# Mutations at the interface of a nanobody with FRMPD2

The target was human FERM and PDZ domain-containing protein 2 (FRMPD2).

Target sequence: RDLCVVLLNGQHLEVKCDVESTVGAVFNAVTSFANLEELTYFGLAYMKSKEFFFLDSETRLCKIAPEGWREQPQKTSMNTFTLFLRIKFFVSHYGLLQHSLTRHQFYLQLRKDILEERLYCNEEILLQLGVLALQAEFGNYPKEQVESKPYFHVEDYIPASLIERMTALRVQVEVSEMHRLSSALWGEDAELKFLRVTQQLPEYGVLVHQVFSEKRRPEEEMALGICAKGVIVYEVKNNSRIAMLRFQWRETGKISTYQKKFTITSSVTGKKHTFVTDSAKTSKYLLDLCSAQHGFNAQMG

Starting nanobody sequence: EVQLVESGGGLVQPGGSLTLSCAASGFTFSDYALAWYRQAPGKKRELVAGITSGGSTVYMDSVKGRFTISRDNAKNSVYLQMNSLRAEDTAVYYCAKEFGYDYLTGTYYFDYWGQGTLVTVSS

The predicted pose of the binder on its target:
Amino acid sequence: RDLCVVLLNGQHLEVKCDVESTVGAVFNAVTSFANLEELTYFGLAYMKSKEFFFLDSETRLCKIAPEGWREQPQKTSMNTFTLFLRIKFFVSHYGLLQHSLTRHQFYLQLRKDILEERLYCNEEILLQLGVLALQAEFGNYPKEQVESKPYFHVEDYIPASLIERMTALRVQVEVSEMHRLSSALWGEDAELKFLRVTQQLPEYGVLVHQVFSEKRRPEEEMALGICAKGVIVYEVKNNSRIAMLRFQWRETGKISTYQKKFTITSSVTGKKHTFVTDSAKTSKYLLDLCSAQHGFNAQMG
Amino acid sequence: EVQLVESGGGLVQPGGSLTLSCAASGFTFSDYALAWYRQAPGKKRELVAGITSGGSTVYMDSVKGRFTISRDNAKNSVYLQMNSLRAEDTAVYYCAKEFGYDYLTGTYYFDYWGQGTLVTVSS
């Protein structure tokens, strides 16, 4: 049987496996192909409703595969099995990463998350990050360039929502001018500066998942942001999220689940905060994700 | 609806053996940790043994080497094998399911939904 793993560089890797193979076996094959040595930050995830859900290494592929994948070896839209190599654990500073290839993977994911509007920041920072990505790929501004003549596609460096607000022409002119005036910076040095900027963002390393309010009727859309530092509770309106509550792990007494419900109890106040998820499996996943992020935080000291 | 049904309790002589069983339903059994608790007359409930979804076990000191917790994910069941029973093991035994994680103690904590099964160790 075949499955597709999407790497952070955009490459689609076809992996041959048994129907009884585990996620761990696929992970080992993929990370070996990519020559990754610092494996603890990475995981395999599936996508559901534009959200990534990380898989345990012992999970059997047949338990998560699309209908028909086990029975029919030929590829169809109904039996296409796709997993994603993603970063699950984000270090507080890129200097903690031992290998340049690992830092490059962090750069690739953060760049993709900016472009796909999974990680938010203001327009000035978005333009700065676009220029840094240009520098990483092209280095200096082209010597024989006519200022109005494009040498890059704005969509590859700037998120669609900003292009819509500023227009493609204005974005192209602004990014080109910033690139022309920038200090010489190329390759890994530009990527490190990109990482330095993104690691300062409030939502750096935050894994966001949709939930709903238990107490408000009708149920309002909310989100939980789970990261090394703790849990962030968001209210979601008009495709915009606003942080309402933050729990550092030391302020978190207990997390519990019951069926579709996920409850955080504050160790400071004793107050319980309950959210509704789409399934008992999602509630359990979120509890386990919190536990994993808490454990990672303890290791970083 | 989560259900935990304990069985296998009874009267046994000191030094004897007994196997408790717990049938579970209403949740994905293999995803959760399970535990056995007991409560002797006039005493608070105490954790006897626990087993994680991955099979790692923990025991209270007084039962180490005498009791064994195990699970069968195909049968949605958890077991407590009790050997070398003593009078102080007399209690109602409760099966419990992982309810959450306690960040102050750094451990999972459990809840129980069954009536328990009585174990009496007496000559």
């Amino acid at each position: 049987r075949d499955l597709c793993v999407v790497l952070l560089n955009g490459q689609h890797l076809e992996v041959k496996c048994d129907v009884e193979s585990t996620v761990g076996a696929v992970f080992n094959a993929v990370t070996s192909f990519a020559n990754l040595e610092e494996l603890t930050y990475f995981g395999l995830a599936y996508m559901k409703s534009k959200e990534f859900f990380f898989l345990d290494s012992e999970t059997r592929l047949c338990k998560i595969a699309p209908e028909g994948w086990r029975e029919q070896p030929q590829k169809t839209s109904m039996n296409t099995f796709t997993l994603f190599l993603r970063i699950k654990f984000f270090v507080s500073h890129y200097g903690l990463l031992q290998h340049s290839l690992t830092r490059h993977q962090f750069y690739l994911q953060l760049r993709k998350d900016i472009l796909e509007e999974r990680l938010y920041c203001n327009e000035e920072i978005l333009l700065q990050l676009g220029v840094l990505a240009l520098q990483a790929e092209f280095g200096n501004y082209p010597k024989e360039q006519v200022e109005s003549k494009p040498y890059f596609h704005v969509e590859d460096y700037i998120p669609a929502s900003l292009i819509e607000r500023m227009t493609a022409l204005r974005v192209q002119v602004e990014v080109s001018e910033m690139h022309r005036l920038s200090s010489a910076l190329w390759g890994e040095d530009a990527e490190l500066k990109f990482l330095r900027v993104t690691q300062q963002l409030p939502e750096y390393g935050v894994l966001v998942h949709q939930v709903f309010s238990e107490k408000r009727r009708p149920e309002e859309e909310m989100a939980l942001g789970i990261c090394a530092k703790g849990v962030i509770v968001y209210e979601v309106k008009n495709n915009s999220r606003i942080a309402m509550l933050r729990f550092q792990w030391r302020e978190t007494g207990k997390i519990s689940t019951y069926q579709k419900k996920f409850t955080i109890t504050s160790s400071v106040t004793g107050k319980k905060h309950t959210f509704v998820t789409d399934s008992a499996k999602t509630s359990k996943y979120l509890l386990d994700l919190c536990s994993a992020q808490h454990g990672f935080n303890a290791q970083m000291g | 609806e989560v259900q935990l049904v304990e069985s296998g309790g009874g009267l046994v002589q000191p030094g004897g053996s007994l196997t408790l069983s717990c049938a579970a339903s209403g949740f994905t059994f293999s995803d959760y940790a399970l535990a056995w608790y007991r409560q002797a007359p006039g005493k608070k409930r105490e954790l006897v043994a626990g087993i994680t979804s991955g099979g790692s076990t923990v025991y209270m000191d007084s039962v180490k080497g005498r009791f064994t917790i195990s699970r069968d994910n195909a049968k949605n069941s958890v077991y407590l094998q009790m050997n070398s029973l003593r009078a102080e093991d007399t209690a109602v035994y409760y099966c419990a399911k992982e309810f959450g994680y306690d960040y102050l103690t750094g451990t999972y904590y459990f809840d129980y939904w069954g009536q328990g099964t009585l174990v009496t160790v007496s000559s």

All structures and binding effects described here were predicted by computation, and none was measured experimentally.

## CDR3 along the target's strand

The first design combined G106→E and T107→G in the binder's CDR3 loop (residues numbered sequentially along each chain), and was a predicted gain for binding. Neither original residue had a steady contact with the target. Afterwards, E106 grazed target H294, G107 remained free, and binder Y112 newly packed against target Y258. The benefit may therefore have come from a change in how the loop sat, although neither mutation was tested alone. This design became the reference, the best so far and the basis for further mutations.

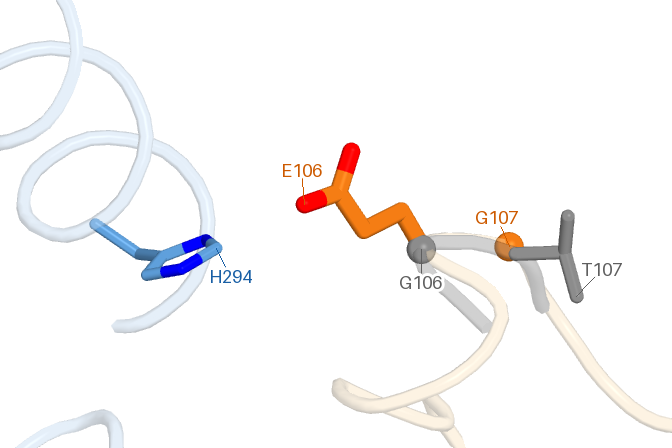
G106→E and T107→G near target H294, with old side chains in gray, new ones in orange and target residues in blue. Dashes in these pictures mark polar contacts in a single prediction; some don't hold up in repeat predictions, and the text doesn't count them.

The variant with G100→Q, Y101→L and Y103→L was modelled as a far worse binder than the reference. In the reference, binder Y101 and Y103 made backbone hydrogen bonds to target strand residues I255 and G253. Y103 also lay in a pocket including target W249, T252 and H294, while G100 lightly touched target I255, S256 and L287. The variant could not be placed reliably. Crowding at the glycine position or loss of the aromatic rings might have been responsible.

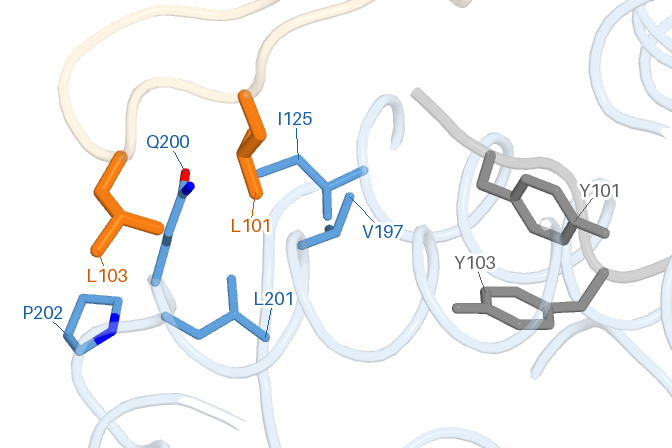
Y103→L and Y101→L, with the old binder overlaid on the new pose, beside target I125, V197, Q200, L201 and P202.

In silico, Y103→I, E106→G and G107→E together raised affinity for the target. I103 kept the backbone bond to target G253 and the packing against W249, T252 and H294, but gave up K254 and I255. Binder Y101 gained packing against target S291 and H294, plus a hydrogen bond to H294. Positions 106 and 107 still made little or no contact. A smaller, branched side chain at 103 may have let Y101 settle against the target helix. All three mutations were carried forward.

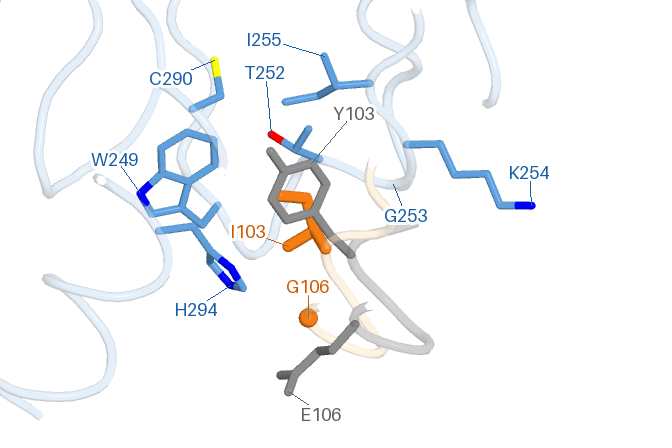
Y103→I and E106→G, with target residues including W249, T252, G253 and H294.

The binder bearing I103→S and Y108→V was predicted to hold the target far less well than the reference. Binder Y108 had packed against target L287 and S291 and hydrogen-bonded to D288 and S291, whereas V108 made no lasting contact. The pose changed, with S103 leaving the pocket to hydrogen-bond to the backbone of target T257 and rest against Y258. Serine offers little nonpolar surface, and valine lacks tyrosine's reach and hydroxyl, so either mutation could have removed an anchor.

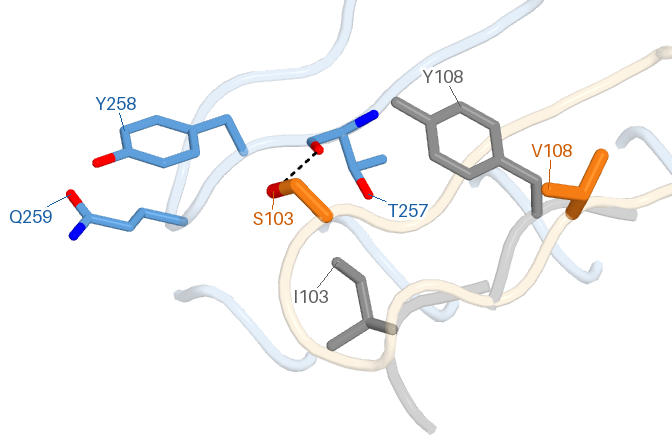
I103→S and Y108→V, with the old binder overlaid on the new pose, beside target T257, Y258 and Q259.

Given I103→S, E107→T and Y109→F, expected binding was greatly diminished. In the reference, I103 occupied the pocket, Y109 lay against target K254, and E107 had no steady partner. No dependable pose emerged for the variant. Serine at 103, shared with the preceding design, was a plausible cause but was again not isolated.

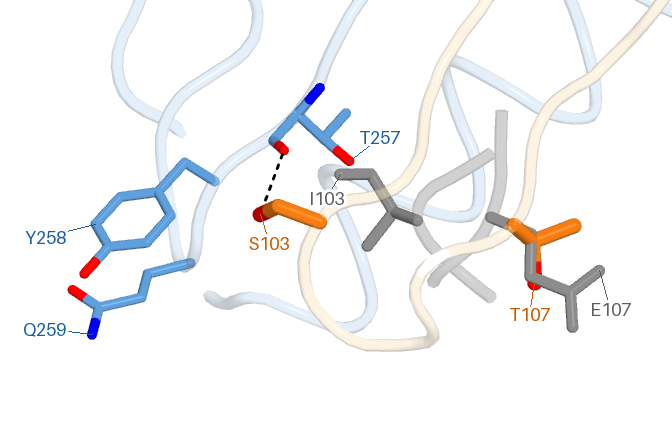
I103→S and E107→T, with the old binder superposed on the new pose, beside target T257, Y258 and Q259.

## CDR1 and CDR3 across the helix and strand

As a result of A33→R alone, in CDR1, predicted affinity rose. Alanine had made no steady contact, whereas the long arginine side chain formed a salt bridge with target D288. It also approached the like-charged target K284, and binder D31 exchanged its salt bridge to target K281 for one to K63. The new pairing apparently outweighed any repulsion, perhaps because target D288 otherwise faced the binder's acidic E98. This design became the reference.

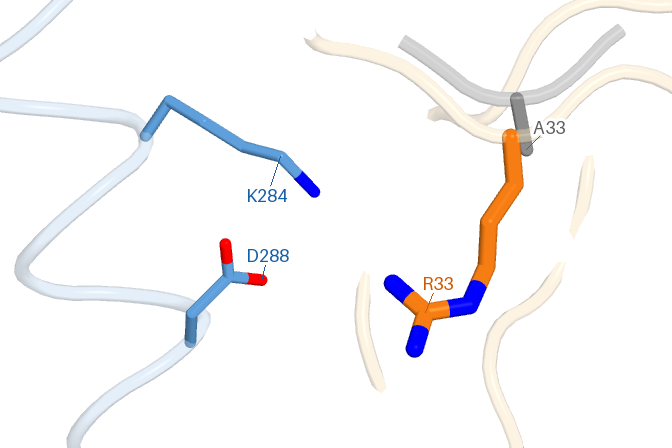
A33→R beside target K284 and D288.

The combination of D31→E, Y101→H, D102→Q and I103→F was a large loss for computed binding. The original residues had supplied the salt bridge to target K63, packing on target L287, S291, H294 and K254, and the pocket contacts. The variant had no trustworthy pose, so its contacts could not show which change mattered.

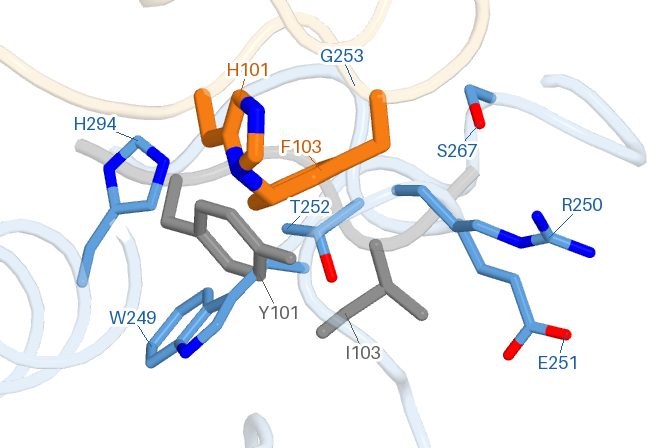
I103→F and Y101→H, with the old binder overlaid on the new pose, among target residues including W249, T252, G253 and H294.

The variant with R33→A and I103→Y was predicted to be a much poorer binder than the reference. These reversions removed the arginine that paired with target D288 and returned a bulky ring to position 103, and no reliable placement was found. The starting nanobody had adopted a defined pose with both A33 and Y103, however, so the contacts did not fully explain the size of the loss.

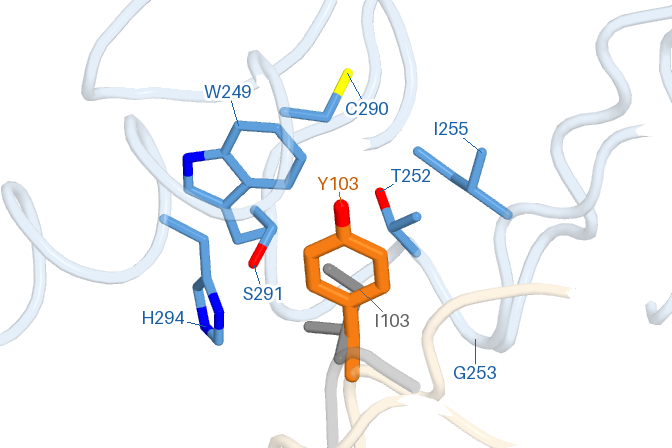
I103→Y among target residues including W249, I255, S291 and H294.

In silico, S30→D, F99→Q, Y101→K and D102→W sharply lowered affinity. Binder S30 had only brushed target K63, but F99, Y101 and D102 had run along the target strand from T257 to K254. The variant's position was uncertain. Replacing the Y101 ring with a flexible, charged lysine may have cost packing against the target helix, although the other mutations could also have contributed.

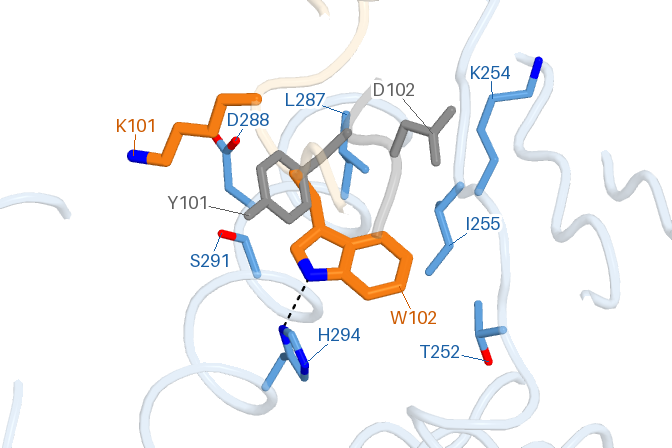
D102→W and Y101→K, with the old binder superposed on the new pose, near target residues including K254, I255, L287 and H294.

The binder bearing R33→A, I103→S and L104→F adhered far more weakly than the reference in the prediction. A33 could not maintain the salt bridge to target D288, and F104 lost leucine's slight contact with target G253. In an altered pose, S103 again bonded to the backbone of target T257, suggesting that serine did not hold the loop at the pocket.

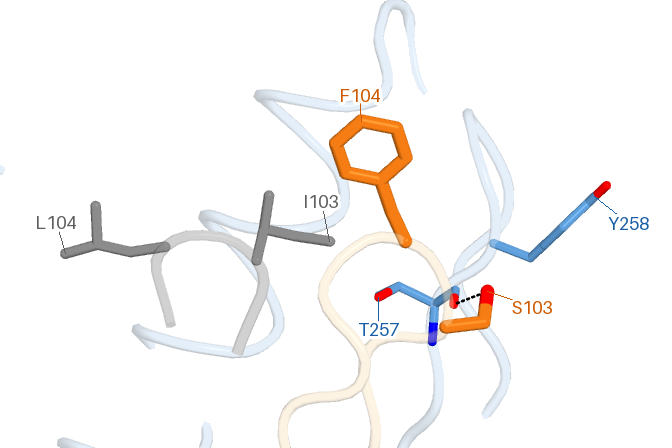
I103→S and L104→F, with the old binder overlaid on the new pose, beside target T257 and Y258.

Given D31→E, R33→A and I103→S, binding was expected to be diminished. The salt bridges to target K63 and D288 both disappeared, and E31 only skimmed target K254. The pose shifted once more, pairing S103 with the backbone of target T257. These new hydrogen bonds apparently did not make up for the lost packing and charge pairs, and the reference kept R33 and I103.

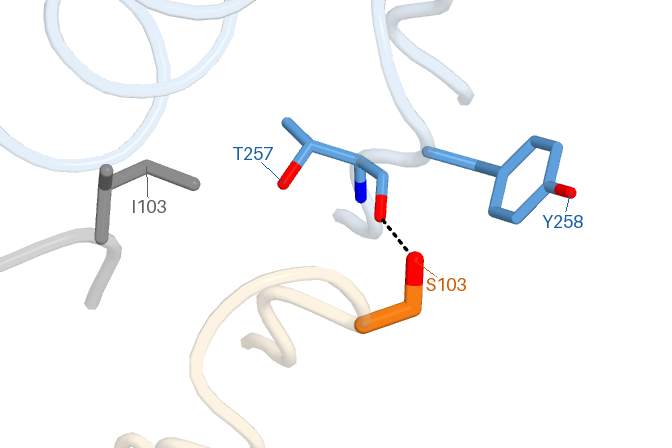
I103→S, with the old binder superposed on the new pose, beside target T257 and Y258.

## The pocket at target W249 and the interface rim

As a result of G50→Y in CDR2 and F99→T, I103→V, L104→E and E107→K in CDR3, modelled affinity increased. V103 retained isoleucine's pocket contacts and backbone bond and added packing against target I255. E104 packed against target G253, which leucine had only grazed. T99 lost phenylalanine's contact with target S256 but kept the backbone bond to T257, while positions 50 and 107 had no steady contact before or after. A compact, nonpolar valine may have seated the loop more closely, but no single mutation could be credited. All five entered the reference.

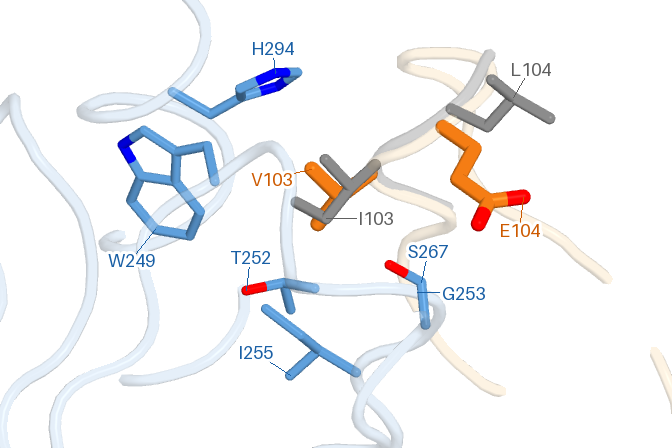
I103→V and L104→E, with target W249, T252, G253, I255, S267 and H294.

V103→H alone was a large predicted loss for binding. Histidine kept most of valine's contacts and added a hydrogen bond to the backbone of target G253, while binder G54 and S56 gained hydrogen bonds to target E58. However, neither H103 nor E104 packed against target G253. Because the larger tyrosine had occupied this pocket earlier, size alone was an unlikely explanation. Burying a polar imidazole may have cost more than the new bonds returned.

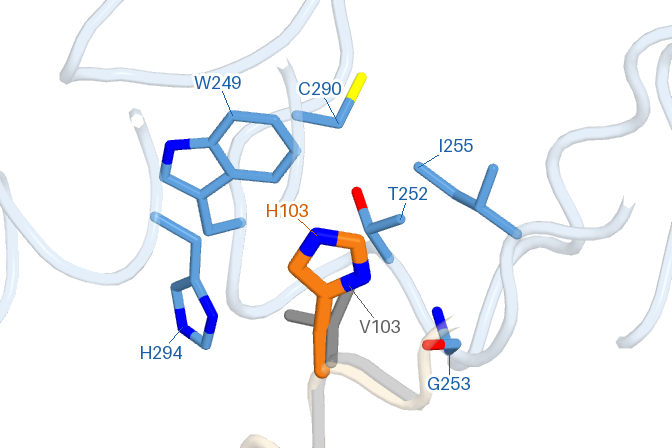
V103→H among target W249, T252, G253, I255, C290 and H294.

The variant with D31→E and K107→T was computed to be a slightly worse binder than the reference. E31 lay against target K281 instead of forming aspartate's salt bridge with target K63. Position 107 remained without a steady partner, and binder S56 gained a hydrogen bond to target E58. The longer acid may have been less well placed for the charge pair, though the difference was small and the mutations were not separated. Neither was kept.

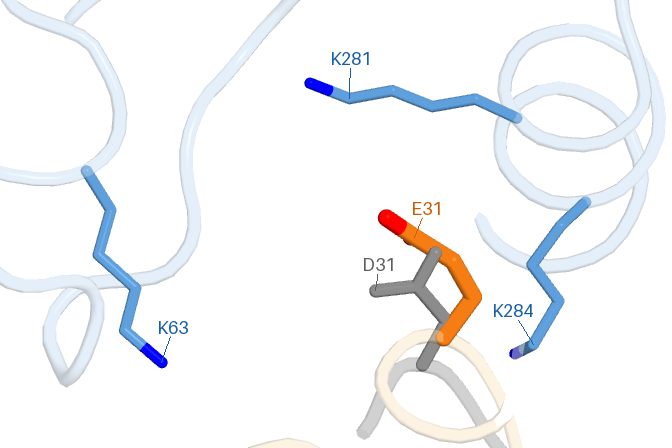
D31→E near target K63, K281 and K284.

## The interface as a whole

The best design carried A33→R, G50→Y, F99→T, Y103→V, L104→E and T107→K relative to the starting nanobody. It was predicted to bind far better than the start, with a confidently modelled interface.

Final nanobody sequence: EVQLVESGGGLVQPGGSLTLSCAASGFTFSDYRLAWYRQAPGKKRELVAYITSGGSTVYMDSVKGRFTISRDNAKNSVYLQMNSLRAEDTAVYYCAKETGYDVETGKYYFDYWGQGTLVTVSS

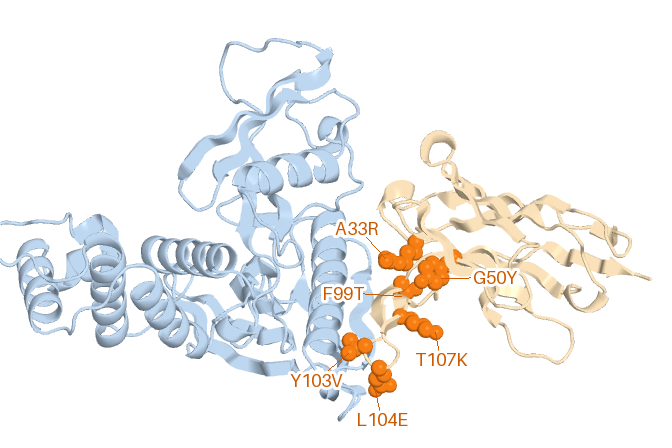
The final complex, with the target in pale blue, the binder in pale orange and side chains that differ from the start as orange spheres.

The predictions favored a CDR3 that paired with the target strand through backbone hydrogen bonds, from binder positions 99, 101 and 103 to target T257, I255 and G253. At 103 they favored a branched, nonpolar side chain, valine or isoleucine, against target W249 and H294. Binder tyrosines at 101 and 108 supplied both packing and hydrogen bonds along the target helix from L287 to H294. Binder D102 and Y109 covered target K254, and Y112 met target Y258.

Charged residues completed the site, with binder D31 pairing with target K63 and binder E98 with target K284. Arginine was favored over alanine at binder position 33, although its salt bridge to target D288 was not seen in the final model. The predictions argued most directly against histidine at 103. They also disfavored designs with serine there or with Y101 or Y108 replaced, though those changes were only tested alongside others.